# Nanobody design against the RsbRD N-terminal domain-containing protein

The target is the RsbT co-antagonist protein RsbRD N-terminal domain-containing protein from a Deltaproteobacteria bacterium.

Target sequence: MEDLVINELTAIKTMVIRWKEAYLRDAPLDGGGEFLVEEFREEVTSYVVPYVRRLFENKYLNEAEVSDFLGSCYLQVEELQNALEELEHSWLRIVDKG

Starting nanobody (VHH), numbered sequentially along the chain: QVQLVESGGGLVQAGGSLRLSCTASGRTVGDYNMAWFRQAPGKEREFLATVLGISGKTYYMDSVKGRFTISRDKGKNTVYLQMDSLKPEDTAVYYCTARKVGSPGEKYWGQGTQVTVSS

Predicted complex (target, then binder):
């Protein structure tokens, strides 16, 4: 994998992590934030996947590299979902109105 | 950057219908995930529905699914909320929001439009 490609993938991954953080900051305190997970999933699918697919089609990445990178991006979506579930459980145990 | 202006609120009897509009200025609604929220007095803001900017896919809270429909008209740069079978518990200020695709920290709110459903 070329150094320029590594730098691009690292930048995209950093961006995806920052996206997750922005969605989490917007999470409702009392649960009901599942729509944010769907928004985030759609951003990865619509924004990241086409770019990585073009890298594969132009032979900058092989199948394993594509699978590993996209898997790491979608893991961020799963992490948001888990974090929102944790917030909902914490709200039910401790009513915190901030 | 983007300004959102809601309209179409008002007083309606239970069982009636209203159509809310949210017109964006400065930017194209297709560049944003657009959503509707509402807030009743003394309650937290409640998500109702969203339409995603790229795919056009829609999502609804269960409490309004089947009664409310979100849609958009890119030509008029407007997103709509069609509200049917209105109930007194739908009484609230309704807000339009825009979250920029690719930059989810960039989110805008309209000023809100009052909907009052009488029994």
């Amino acid at each position: 994998m070329e150094d320029l490609v590594i730098n691009e993938l690292t930048a995209i991954k950093t961006m995806v992590i920052r996206w997750k953080e922005a969605y989490l900051r917007d999470a409702p305190l009392d649960g009901g934030g599942e729509f944010l997970v769907e928004e985030f999933r759609e951003e990865v699918t619509s924004y990241v996947v086409p770019y990585v697919r073009r890298l594969f089609e132009n032979k900058y990445l092989n199948e394993a590299e594509v699978s590993d990178f996209l898997g790491s991006c979608y893991l961020q979506v799963e992490e948001l979902q888990n974090a929102l579930e944790e917030l909902e459980h914490s709200w039910l145990r401790i009513v915190d109105k901030g | 950057q983007v300004q959102l202006v809601e309209s179409g609120g008002g007083l309606v009897q239970a069982g009636g219908s209203l159509r809310l509009s949210c017109t964006a200025s400065g930017r194209t609604v297709g560049d944003y995930n657009m959503a509707w929220f509402r807030q009743a007095p003394g309650k937290e803001r409640e998500f109702l529905a969203t339409v995603l900017g790229i795919s056009g896919k829609t999502y609804y809270m269960d409490s309004v699914k089947g009664r409310f429909t979100i849609s958009r008209d890119k030509g008029k740069n407007t997103v709509y909320l069609q509200m049917d079978s209105l109930k007194p518990e739908d009484t609230a200020v309704y807000y339009c929001t825009a979250r920029k695709v690719g930059s989810p920290g960039e989110k805008y709110w309209g000023q809100g439009t009052q909907v009052t459903v009488s029994s």

All complexes described here are models, and every binding outcome is a prediction drawn from them, not a measurement.

## 1. Binder position 99

Substituting R to L at position 99, in CDR3, is predicted to strongly destabilize the complex. In the starting design, R99 lies against the target's Y23 and forms salt bridges with its D26 and E39. Leucine is shorter and uncharged, so it cannot pair with either carboxylate, which probably explains why the mutant has no reliable binding pose. The starting design remains the incumbent.

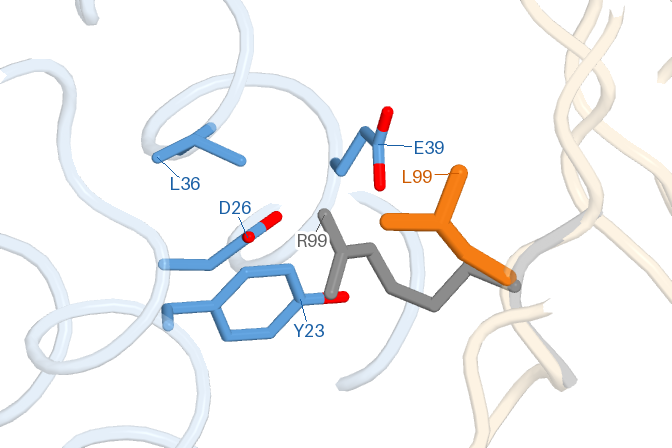
R to L at position 99, overlaid on the incumbent's pose, with the old side chain gray, the new one orange and target Y23, D26, L36 and E39 blue. Only one of the repeated predictions is pictured each time, with dashes for its possible hydrogen bonds; the discussion ignores those that don't recur across predictions.

## 2. Binder position 102

G to A at position 102, also in CDR3, is predicted to stabilize the complex. The glycine backbone hydrogen-bonds to target W19 and E43. Alanine keeps only the E43 bond but adds packing against target Y47, while binder K107 settles against target D26. The new nonpolar contact plausibly outweighs the lost bond. This mutant becomes the incumbent.

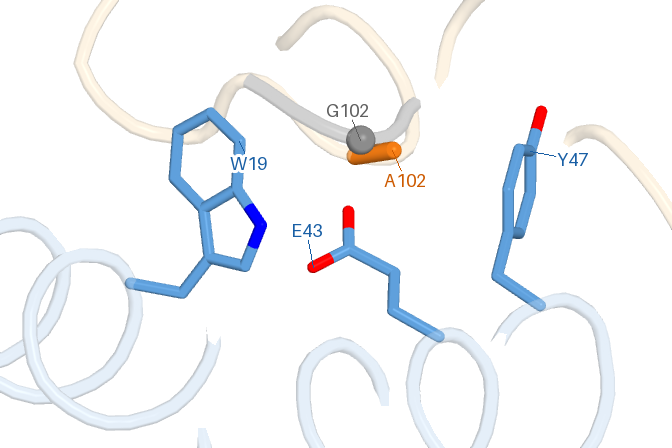
G to A at position 102, with target W19, E43 and Y47.

## 3. Binder positions 59 and 102

Combining Y to F at position 59, in CDR2, with A to L at position 102 leaves predicted stability about the same. F59 still rests on target E38 but lacks the hydroxyl that lets the incumbent's tyrosine hydrogen-bond to it. L102 keeps alanine's contacts, restores the backbone bond to target W19 and adds packing on W19 and E43. A loss and a gain may cancel, or both may be minor. Neither substitution is kept.

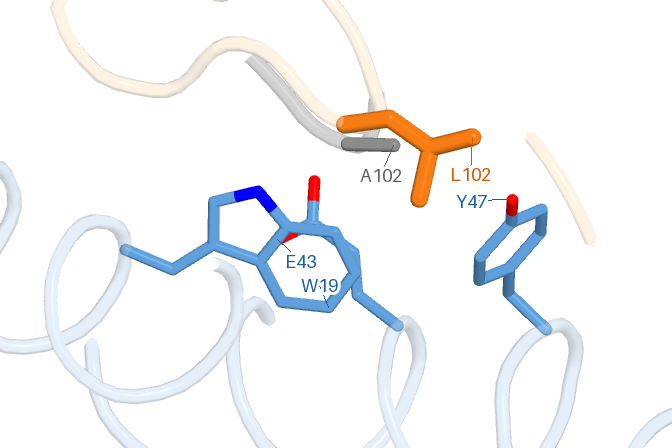
A to L at position 102, with target W19, E43 and Y47.

## 4. Binder position 105

Predicted stability hardly moves with G to S at position 105, in CDR3. Both residues only graze target A22, and the serine hydroxyl finds no partner. Binder K107 stops packing against target D26, at no evident cost. The incumbent stands.

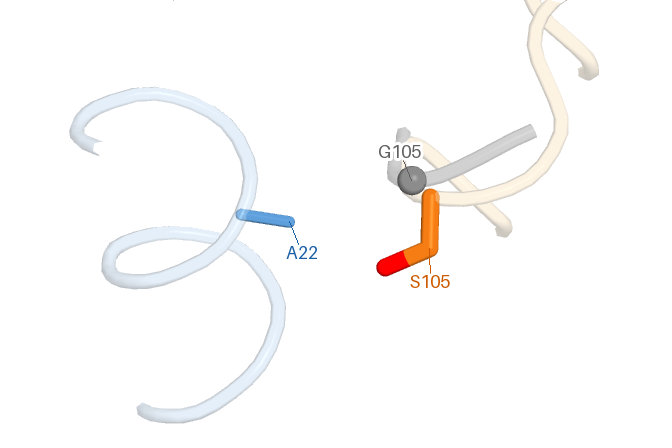
G to S at position 105, with target A22.

## 5. Binder position 99

R to N at position 99 is predicted to destabilize the complex severely. With asparagine in place of the arginine that links target Y23, D26 and E39, the binder cannot be placed with confidence. Asparagine can donate hydrogen bonds, yet it fares as poorly as leucine, suggesting that the site needs reach and positive charge as well as polarity. R99 stays.

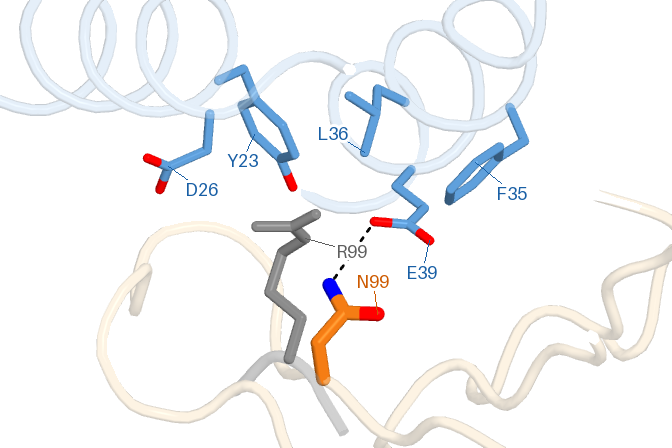
R to N at position 99, with target Y23, D26, F35, L36 and E39.

## 6. Binder position 100

The mutant carrying K to R at position 100, in CDR3, is predicted to be about as stable as the incumbent. Lysine and arginine each make only marginal contact with target E43, and binder K107 loses its packing on target D26. The charge is conserved and no salt bridge forms, which fits the flat result. K100 is retained.

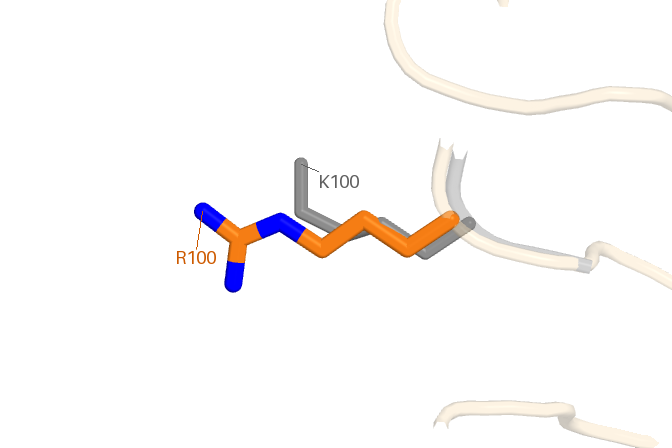
K to R at position 100, with no target residue close enough to be drawn.

## 7. Binder position 54

I to Y at position 54, in CDR2, is predicted to neither stabilize nor destabilize the complex appreciably. Like isoleucine, tyrosine leans on target S46 and Y47. The backbone hydrogen bond from this position to target E42 disappears, while binder N33 gains a bond to target E43. The ring reaches no new partner, so its extra bulk seems to add little. The incumbent keeps I54.

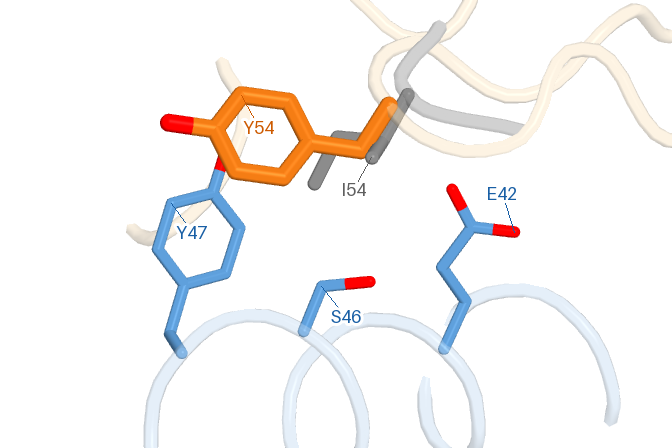
I to Y at position 54, with target E42, S46 and Y47.

## 8. Binder positions 33 and 59

Together, N to Y at position 33, in CDR1, and Y to T at position 59 are predicted to greatly destabilize the complex. In the incumbent, N33 both hydrogen-bonds to and packs against target E39, and Y59 does the same with target E38. The mutant yields no trustworthy pose. A ring at 33 may crowd the interface, and threonine may fall short of E38, but the effects cannot be separated here. Both substitutions are dropped.

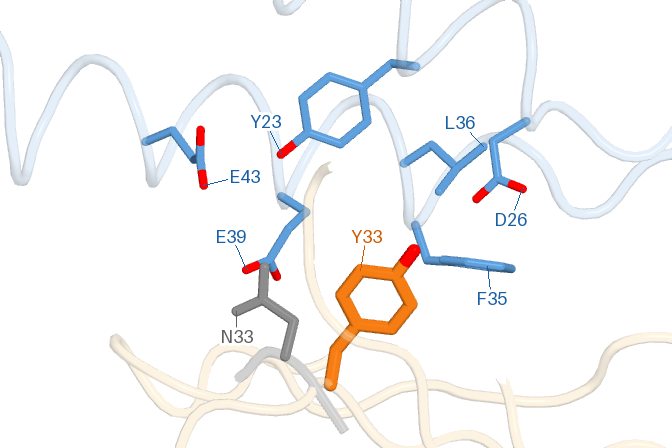
N to Y at position 33, with target Y23, D26, F35, L36, E39 and E43.

## 9. Binder position 104

A large destabilization is predicted for P to T at position 104, in CDR3. Proline sits against W19, A22 and Y23 on a target helix. Threonine keeps W19 but leaves the other two, instead touching target R18 and making a backbone hydrogen bond to target R25. The salt bridge between binder K107 and target D26 also breaks. Proline's rigid, nonpolar ring probably both fits this patch and holds the loop in shape, so the new contacts are a poor exchange. P104 stays.

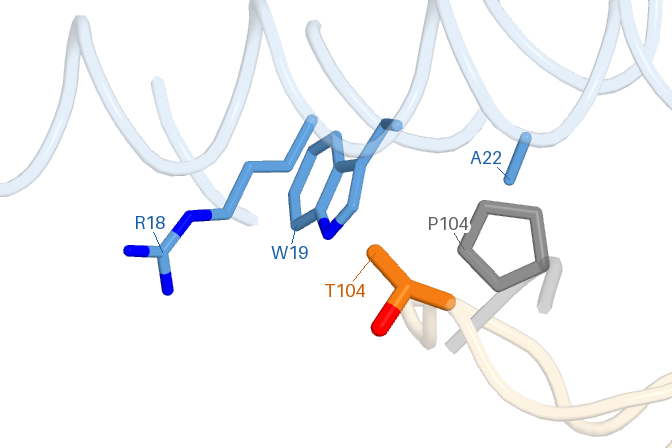
P to T at position 104, with the incumbent overlaid on the mutant's pose and target R18, W19 and A22 drawn.

## 10. Binder positions 54 and 105

With I to V at position 54 and G to H at position 105, predicted stability is essentially unchanged. The smaller valine still touches target S46 but loses target Y47 and the backbone bond to target E42. Histidine, like glycine, only brushes target A22. Binder N33 also loses its hydrogen bond to target E39. The contacts do not explain why these losses cost so little. The incumbent is unchanged.

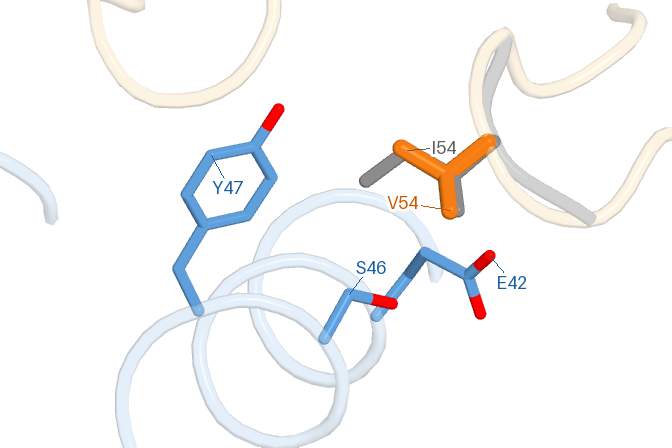
I to V at position 54, with target E42, S46 and Y47.

## 11. Binder position 105

G to D at position 105 makes no appreciable difference to predicted stability. Where glycine scarcely meets target A22, aspartate packs against it and forms a salt bridge with target R25, although binder K107 no longer packs on target D26. An ion pair at the rim of an interface competes with water and often yields little, which may be the case here. G105 is retained.

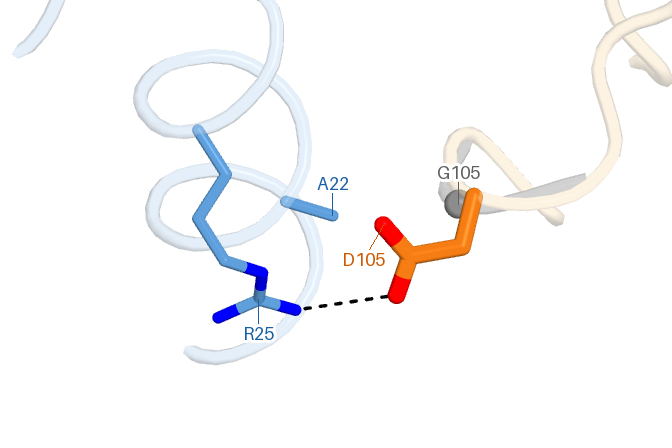
G to D at position 105, with target A22 and R25.

## 12. Binder positions 59 and 102

Pairing Y to S at position 59 with A to Y at position 102 is predicted to stabilize the complex. S59 gives up the hydrogen bond and packing with target E38 and only skims target F35. Y102 keeps alanine's contacts, recovers the backbone bond to target W19, packs on W19 and E43, and adds a hydrogen bond to target S46. Elsewhere, binder N33 gains a bond to E43, binder I54 and V101 stop packing on target Y47, and binder S55 loses its backbone bond to target E42.

Tyrosine's ring and hydroxyl offer a plausible source of the gain, but neither substitution is tested alone. Both enter the new incumbent. Since position 59 can be small here, suspicion for mutant 8 shifts toward its tyrosine at 33.

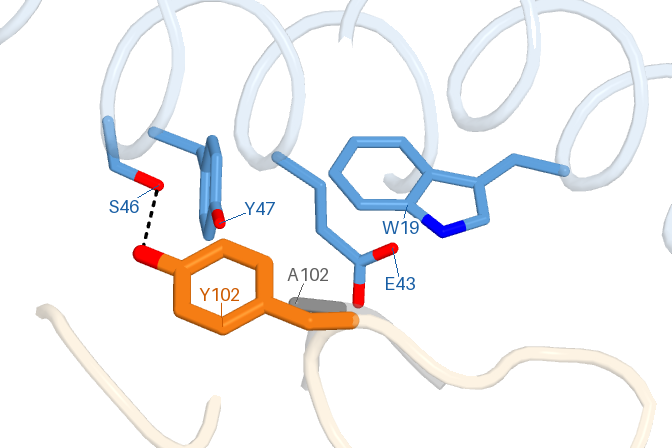
A to Y at position 102, with target W19, E43, S46 and Y47.

## 13. Binder positions 99 and 103

R to Y at position 99 plus S to E at position 103, both in CDR3, is predicted to sharply destabilize the complex. In this incumbent, R99 packs on target Y23 and forms salt bridges with target D26, D30 and E39, whereas S103 has only slight contact with target W19. No dependable pose emerges for the mutant. Removing a positive charge and adding a negative one probably suits this acidic surface badly, though each share is unknown. Neither is kept.

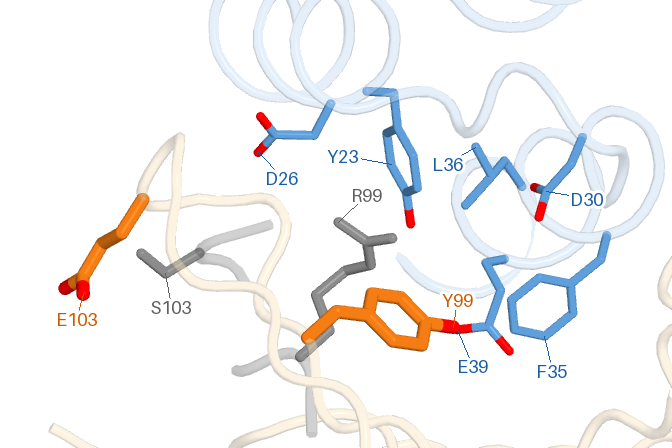
R to Y at position 99 and S to E at position 103, with target Y23, D26, D30, F35, L36 and E39.

## 14. Binder positions 99 and 101

The complex is predicted to be strongly destabilized by R to N at position 99 together with V to N at position 101, in CDR3. The mutant lacks the arginine that pairs with the target's acidic cluster, and its pose is uncertain. V101 only grazes target E43 in the incumbent. Asparagine at 99 is already very damaging alone in mutant 5, so little can be learned about N101. The incumbent stands.

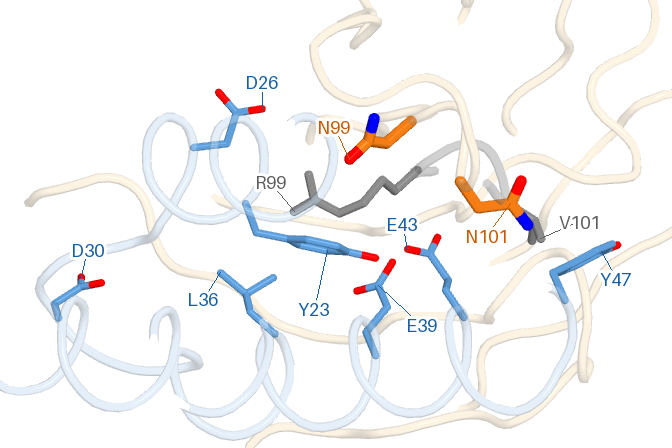
R to N at position 99 and V to N at position 101, with target Y23, D26, D30, L36, E39, E43 and Y47.

## 15. Binder position 99

On its own, R to Y at position 99 is predicted to destabilize the complex heavily. Tyrosine could in principle stack on target Y23, but it has no charge to offer target D26, D30 or E39, and no convincing pose results. This substitution is therefore enough to account for mutant 13, leaving the effect of its glutamate unresolved. R99 stays.

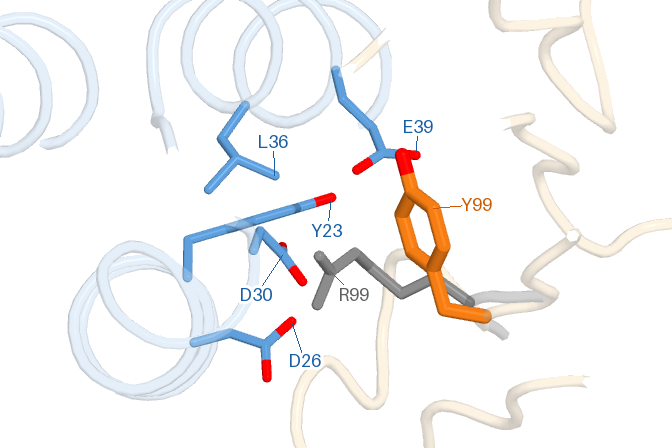
R to Y at position 99, overlaid on the incumbent's pose, with target Y23, D26, D30, L36 and E39.

## 16. Binder positions 59 and 99

For S to N at position 59 combined with R to P at position 99, the prediction is a major destabilization. The mutant has no well-defined pose. S59 hardly meets target F35, so the likelier cause is at 99, where proline cannot replace the salt bridges and may also distort the CDR3 backbone. Both substitutions are discarded.

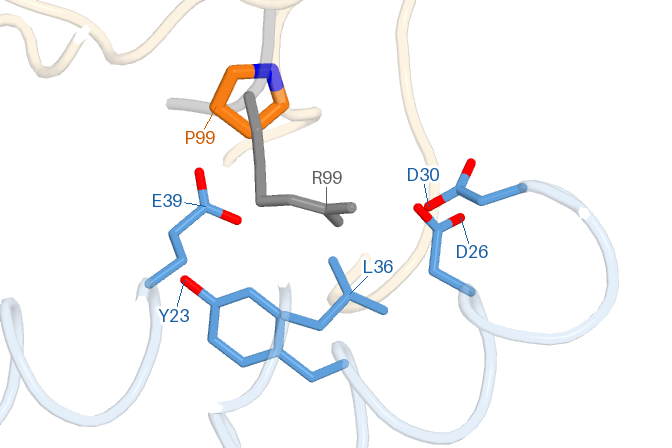
R to P at position 99, overlaid on the incumbent's pose, with target Y23, D26, D30, L36 and E39.

## 17. Binder position 102

Y to R at position 102 is predicted to destabilize the complex. Arginine preserves the backbone bonds to target W19 and E43 and still packs on target W19 and Y47. However, it loses tyrosine's packing on E43 and its hydrogen bond to target S46, and it forms no salt bridge. This site appears to reward tyrosine's shape and hydroxyl more than a positive charge. The incumbent keeps Y102.

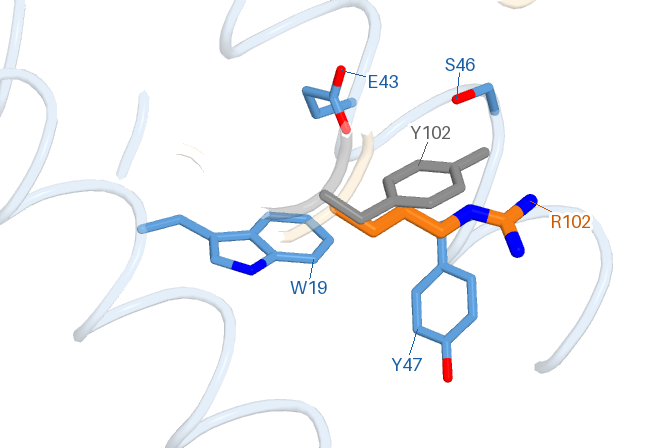
Y to R at position 102, with target W19, E43, S46 and Y47.

## 18. Binder position 101

V to Y at position 101 is predicted to destabilize the complex drastically. Valine makes only a glancing contact with target E43, yet with tyrosine the binder cannot be reliably positioned. That small contact does not explain so large a loss. The ring may crowd the neighboring Y102 or reshape the loop. V101 is retained.

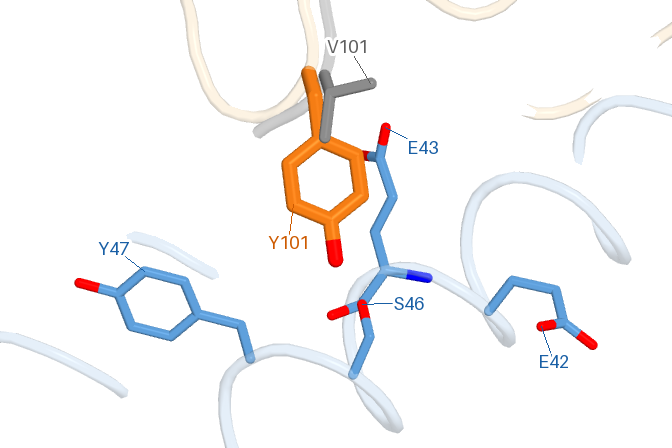
V to Y at position 101, overlaid on the incumbent's pose, with target E42, E43, S46 and Y47.

## 19. Binder position 52

L to R at position 52, in CDR2, is predicted to stabilize the complex. Leucine lies against target E39 and E42, a nonpolar side chain facing two carboxylates. Arginine keeps the packing on E39 and forms a salt bridge with E42. Binder I54 also gains packing on target E43, and binder S55 recovers its backbone bond to E42. Better charge matching is the likely reason for the gain, and this mutant becomes the incumbent.

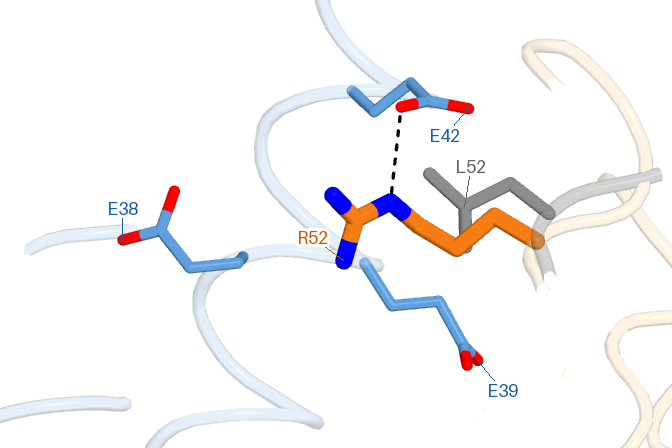
L to R at position 52, with target E38, E39 and E42.

## The best design

Mutant 19 is the best design overall. It differs from the start by L to R at position 52, Y to S at position 59 and G to Y at position 102. Its complex is predicted to be much more stable than the starting one, with a confidently modeled interface.

Final sequence: QVQLVESGGGLVQAGGSLRLSCTASGRTVGDYNMAWFRQAPGKEREFLATVRGISGKTSYMDSVKGRFTISRDKGKNTVYLQMDSLKPEDTAVYYCTARKVYSPGEKYWGQGTQVTVSS

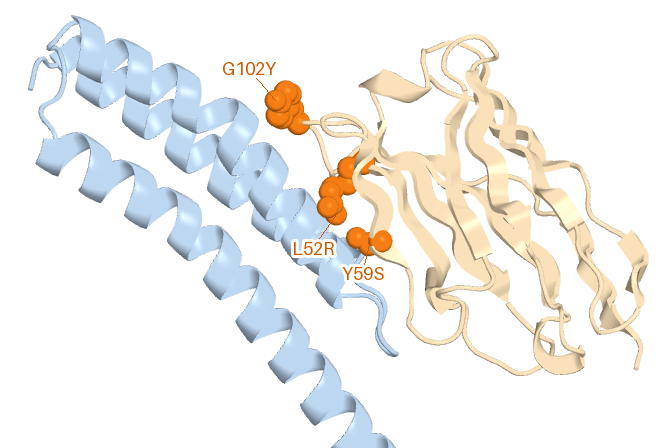
The whole final complex, with the target pale blue, the binder pale orange and the side chains that differ from the start as orange spheres.

## What the target wants from a binder

The predictions favor positive charge placed where it can pair with the acidic residues on the target's helices. Binder R99 bridges target D26 and E39 while lying against Y23, and every mutant lacking it fares far worse. Binder R52 adds a salt bridge to target E42.

The target's aromatic residues favor closely fitting rings. Binder Y102 packs on W19 and Y47 and hydrogen-bonds to S46, while binder P104 covers W19, A22 and Y23. In support, binder N33 and S55 hydrogen-bond to the target's glutamates, and binder F47 and T50 rest on target F35.

The models argue against an uncharged residue at binder position 99, threonine at 104, arginine at 102, tyrosine at 101 and, less certainly, tyrosine at 33. The substitutions tried at 54, 100 and 105 make little predicted difference, even when one adds a salt bridge, and position 59 does not appear to need an aromatic side chain.